# Redesigning a nanobody against a Lactobacillus helix-turn-helix protein

Target, a helix-turn-helix domain-containing protein from Lactobacillus: MIYGDINYLFLDHMYKHFILPLIMYDKKHNSHLVQTLSMFFSNNFSYTQTSKLLFIHINTLRARLKKIEELINVDFKNTDSLMNLYIAMRAFQSEKLINKN

Starting nanobody, numbered sequentially from its first residue: QVQLQESGGGLVQAGGSLRLSCAASGSTSGLISMGWYRQAPGKEREQVAGITSGDGPAYADSVKGRFTISRDNDTVYLQMNSLKPEDTAVYYCAAYIRDSRNPSIVYEYWGQGTQVTVSS

Every structure and binding effect described here is computed, not measured, and any of them could be mistaken.

## 1. G35R

This mutant replaces G35, in the nanobody's CDR1, with arginine. Predicted affinity falls sharply, and the baseline stays as it was. In the baseline, G35 only grazes the target's F55, a loop residue. The model finds no settled position for R35. Glycine has no side chain, so the likely problem is the sheer size of what is added.

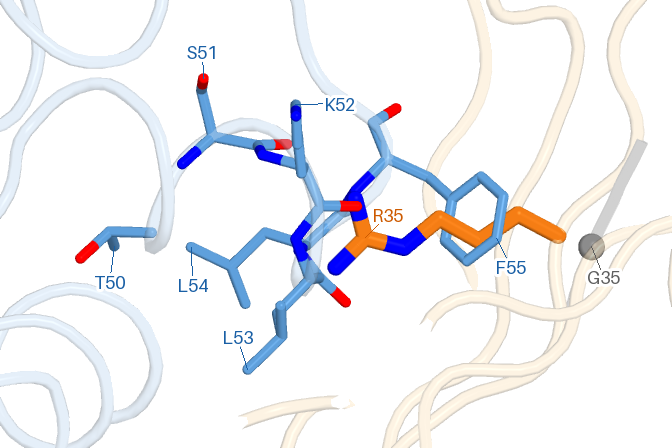
G35R, with the old side chain in gray, the new one in orange and target residues T50, S51, K52, L53, L54 and F55 in blue, laid onto the earlier design's pose. Only one of the repeated predictions is pictured each time, with dashes for its possible hydrogen bonds; some don't hold up in repeat predictions, and the text doesn't count them.

## 2. G35L

The same CDR1 glycine now becomes leucine, which is bulky but uncharged. The modelled interaction gets much weaker, so G35 is kept. Again the slight touch on the target's F55 gives way to a side chain with no reliable placement. Leucine carries no charge, so charge alone cannot explain the trouble here; added bulk fits both mutants.

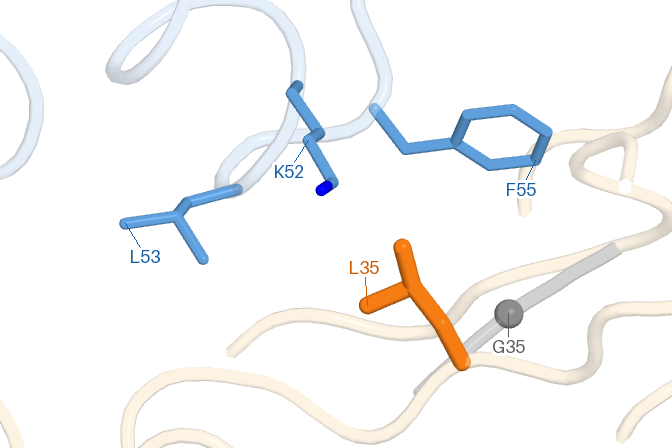
G35L beside target residues K52, L53 and F55.

## 3. I32V

I32, also in CDR1, becomes valine, a slightly smaller greasy residue. The modelled interface holds about level, and the baseline is unchanged. I32 rests against the target's M39 and L53, both helix residues, and V32 touches the same pair. The likely reason for the tie is that both side chains are nonpolar and close in size.

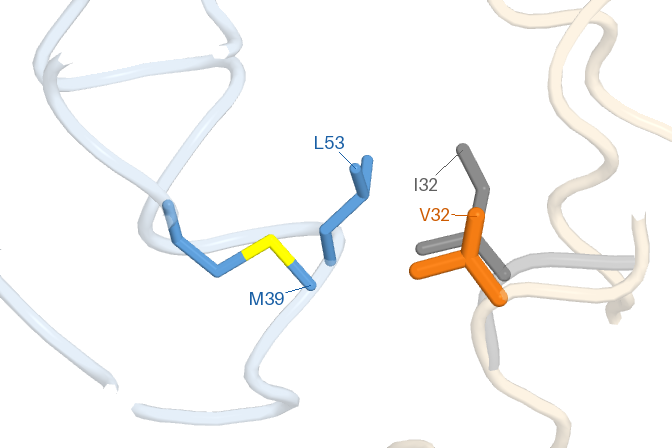
I32V against target residues M39 and L53.

## 4. G35Q

Here G35 becomes glutamine, which is polar but neutral. The mutant underperforms in silico, though less severely than the arginine and leucine versions, and the baseline stands. Q35 of the nanobody has no dependable modelled position either. Charged, greasy and polar replacements have now all lost, which suggests that this spot near the target's F55 has little room for any side chain.

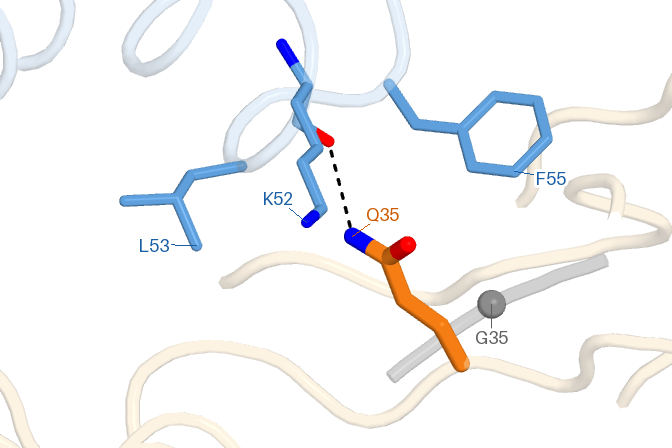
G35Q near target residues K52, L53 and F55.

## 5. Y96F

Y96, in CDR3, becomes phenylalanine, which keeps the aromatic ring and drops the hydroxyl. This is expected to enhance affinity, and F96 joins the baseline. Both side chains lie against the target's K52, L53 and F55. Elsewhere, the nanobody's Y37 gains a hydrogen bond to the backbone of K52, while R98 loses one to N43. Y96 made no recorded hydrogen bond to the target, so a plausible reading is that its ring matters here and its polar hydroxyl does not.

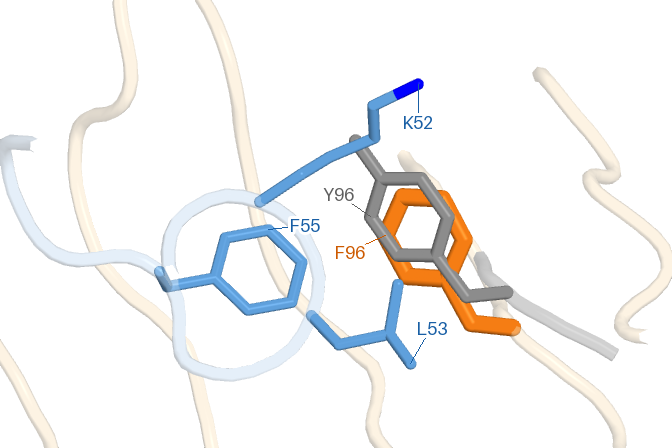
Y96F with target residues K52, L53 and F55.

## 6. S33R and T52L

This mutant changes S33 in CDR1 to arginine and T52 in CDR2 to leucine. Predicted affinity drops steeply, and neither mutation is kept. In the baseline, S33 hydrogen-bonds to the backbone of the target's L53 and touches F55, while T52 contacts Q35 and L54. Neither new side chain gets a trustworthy position. Arginine is much larger than serine and charged, which may cost the S33 contacts, but the pair cannot be separated.

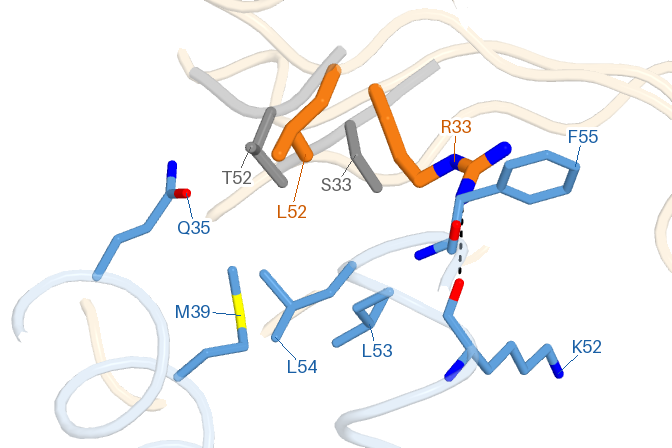
S33R and T52L with target residues Q35, M39, K52, L53, L54 and F55.

## 7. T52Y

T52 alone now becomes tyrosine. The modelled interaction gets weaker, and T52 stays. This happens even though Y52 keeps the contacts with the target's Q35 and L54 and adds a hydrogen bond to the backbone of L54. Losses appear elsewhere: the nanobody's D55 no longer contacts H32, and R98 gives up a hydrogen bond to the backbone of S42. Perhaps the larger side chain disturbs its surroundings by more than its new bond repays.

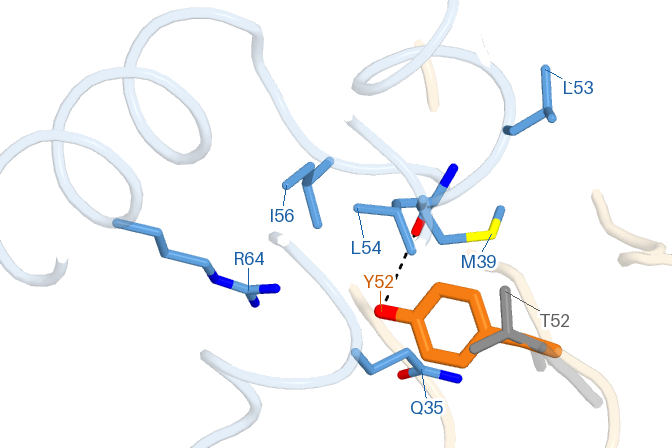
T52Y among target residues Q35, M39, L53, L54, I56 and R64.

## 8. G50L

G50, at the CDR2 end of the binding surface, becomes leucine. The modelled interface deteriorates badly, and the glycine is retained. G50 merely brushes the target's F55, and the model cannot place L50 with any assurance. As a glycine, G50 takes up very little space, so crowding by the new side chain is the simplest inference.

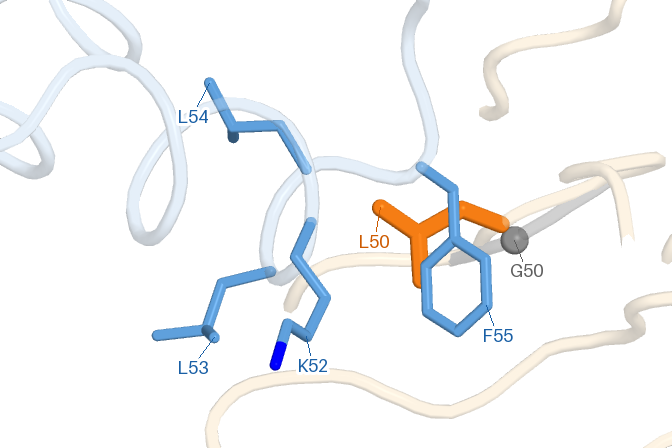
G50L near target residues K52, L53, L54 and F55, laid onto the earlier design's pose.

## 9. G35L and D55S

This mutant pairs G35L in CDR1 with a change of D55, in CDR2, to serine. It is expected to reduce affinity greatly, and the baseline keeps both original residues. D55 hydrogen-bonds to the target's H32 and also contacts Q35; neither L35 nor S55 has a clear modelled position. G35L already did great harm by itself, so this result says little about D55S.

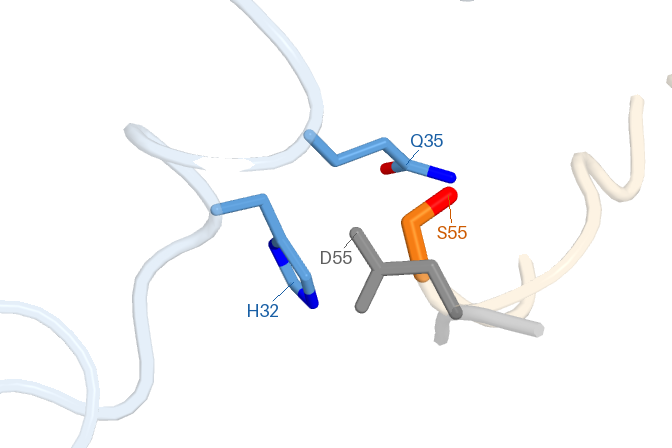
D55S beside target residues H32 and Q35.

## 10. S33D

S33 becomes aspartate, with no other change. Predicted affinity falls a long way, and S33 remains. The serine's hydrogen bond to the backbone of the target's L53 and its contact with F55 are replaced by a side chain the model cannot place securely. Aspartate is larger than serine and negatively charged, and either property could make it a poor substitute.

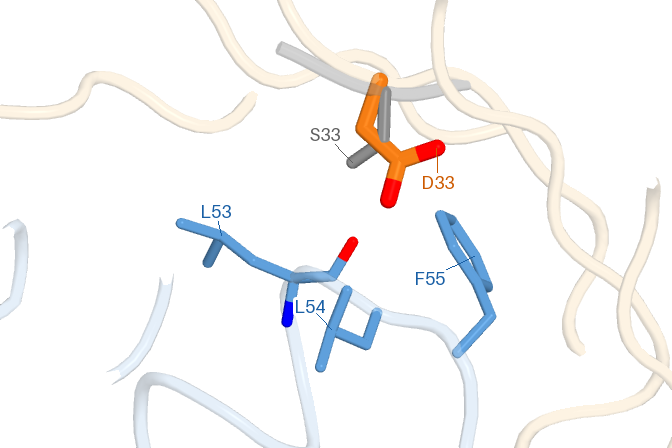
S33D near target residues L53, L54 and F55, laid onto the earlier design's pose.

## 11. M34R and G56L

M34 in CDR1 becomes arginine, and G56 in CDR2 becomes leucine. The mutant outperforms the baseline in silico, and both mutations are carried forward. R34 only skims the target's F55, just as M34 did. G56 had no lasting contact, whereas L56 reaches H32 and Q35. Around them, A58 gains contact with F55 and R98 regains its hydrogen bond to N43, while Y37 and D55 each lose a hydrogen bond and Q47 loses contact with I56. The added nonpolar surface of L56 may help, but the two mutations were not tested apart.

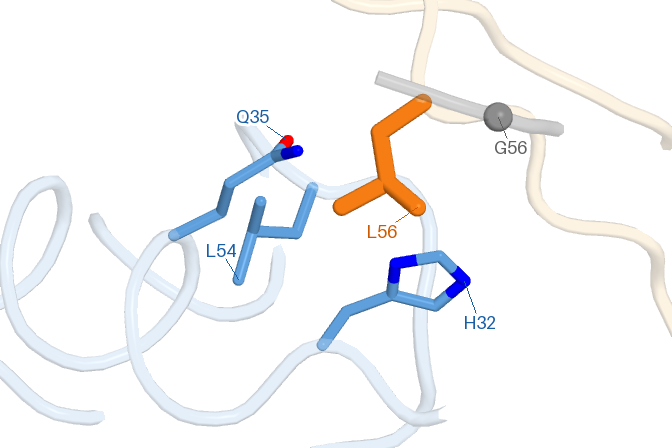
G56L with target residues H32, Q35 and L54.

## 12. I32D and R34K

I32 becomes aspartate and the newly adopted R34 becomes lysine. The modelled interaction weakens drastically, so I32 and R34 stay. I32's contacts with the target's M39 and L53 shrink to a faint touch on L53. R34 and K34 both just graze F55, and both are positively charged. A negative charge where a greasy side chain met M39 and L53 is a plausible cause, though the pairing leaves some doubt.

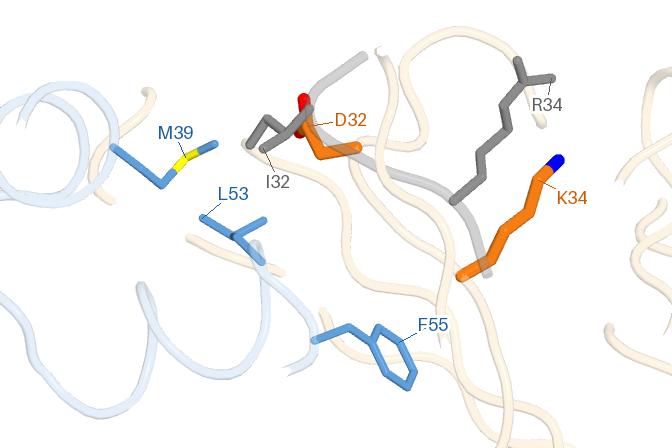
I32D and R34K with target residues M39, L53 and F55.

## 13. S33I and A58S

S33 becomes isoleucine, and A58 in CDR2 becomes serine. Predicted affinity plunges, and neither mutation enters the baseline. S33 gives up its hydrogen bond to the backbone of the target's L53, which isoleucine's nonpolar side chain cannot form. A58's contact with F55 also disappears, and neither new side chain is placed reliably. The share owed to A58S is unknown.

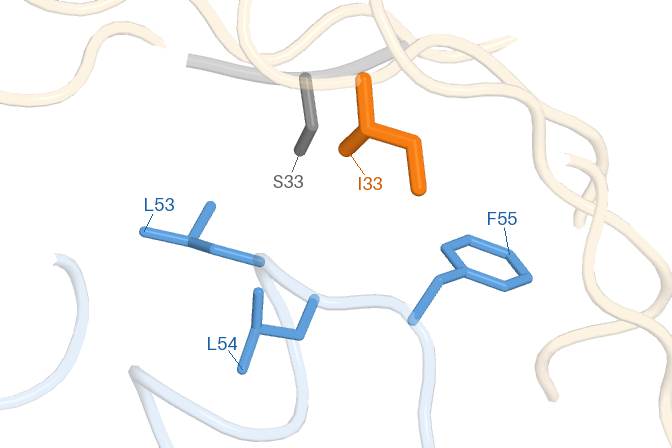
S33I near target residues L53, L54 and F55.

## 14. A58G

A58 now becomes glycine, losing its small side chain. The modelled interface improves, and G58 enters the baseline. A58's contact with the target's F55 fades to light touches on L54, F55 and I56. Meanwhile the neighboring Y59 gains a backbone-to-backbone hydrogen bond with F55. Removing even a small side chain may let the two chains fit together better here.

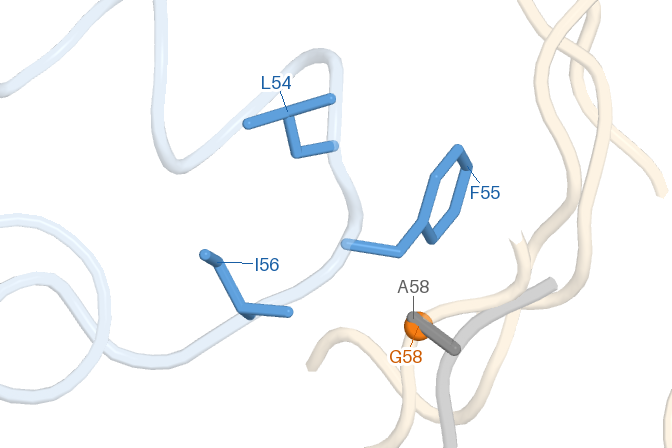
A58G near target residues L54, F55 and I56.

## 15. F96P

F96, adopted earlier in CDR3, becomes proline. The mutant is predicted to bind less well, and F96 stays. F96 touches the target's K52, L53 and F55; P96 keeps only L53. S33 also loses its contact with F55, although T52 gains a hydrogen bond to Q35. Proline has no aromatic ring, which fits the earlier sign that the ring is what counts.

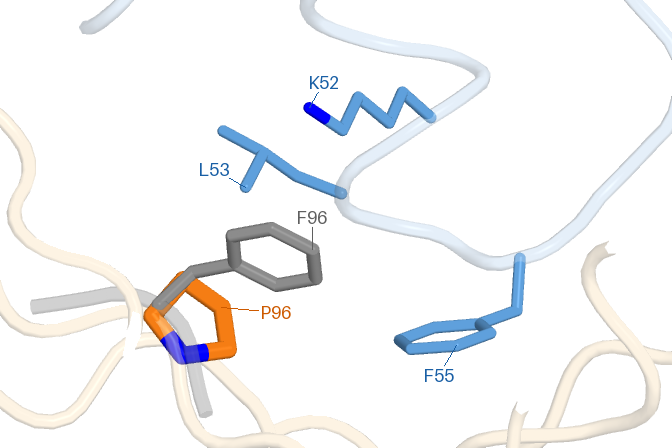
F96P with target residues K52, L53 and F55.

## 16. L56I and R98Q

L56 becomes isoleucine, and R98 in CDR3 becomes glutamine. Predicted affinity declines, and both original residues are kept. I56 holds the same target contacts as L56, with H32 and Q35. R98 hydrogen-bonds to N43 and to the backbone of S42, but Q98 only skims S42; V106 gains contact with L53. The lost hydrogen bonds make R98Q the likelier culprit, without proving it.

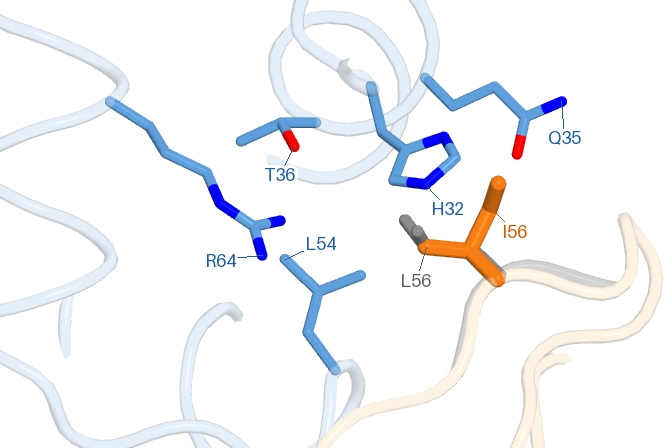
L56I with target residues H32, Q35, T36, L54 and R64.

## The best design

The best design carries Y96F, M34R, G56L and A58G, and its predicted affinity is far above the starting nanobody's.

Final nanobody: QVQLQESGGGLVQAGGSLRLSCAASGSTSGLISRGWYRQAPGKEREQVAGITSGDLPGYADSVKGRFTISRDNDTVYLQMNSLKPEDTAVYYCAAFIRDSRNPSIVYEYWGQGTQVTVSS

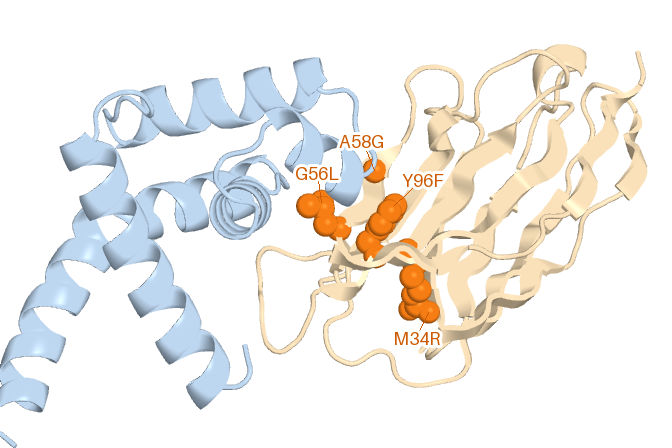
The whole modelled complex, with the target in pale blue, the nanobody in pale orange and the changed side chains as orange spheres.

## What this target wants from a binder

The predictions favor a greasy residue at position 32, facing the target's M39 and L53: isoleucine and valine do equally well, while aspartate fails in a paired mutant. Position 33 favors serine, whose hydrogen bond reaches the backbone of L53; aspartate fails alone, and arginine and isoleucine fail in pairs. Position 96 favors an aromatic ring against K52, L53 and F55, with phenylalanine ahead of tyrosine and proline behind phenylalanine.

Near F55, small is safer. Every side chain tried at G35 loses, as does leucine at G50, while trimming A58 to glycine helps. At T52, tyrosine loses despite an extra hydrogen bond, so a new contact is no guarantee of a gain.

Other lessons are less certain. Leucine at 56 reaches H32 and Q35, but it arrived together with R34. Arginine at 98 appears useful for its hydrogen bonds around S42 and N43, though its replacement was tested only alongside L56I. E108 forms a modelled salt bridge with K52 that was never tested, so keeping it is a sensible precaution.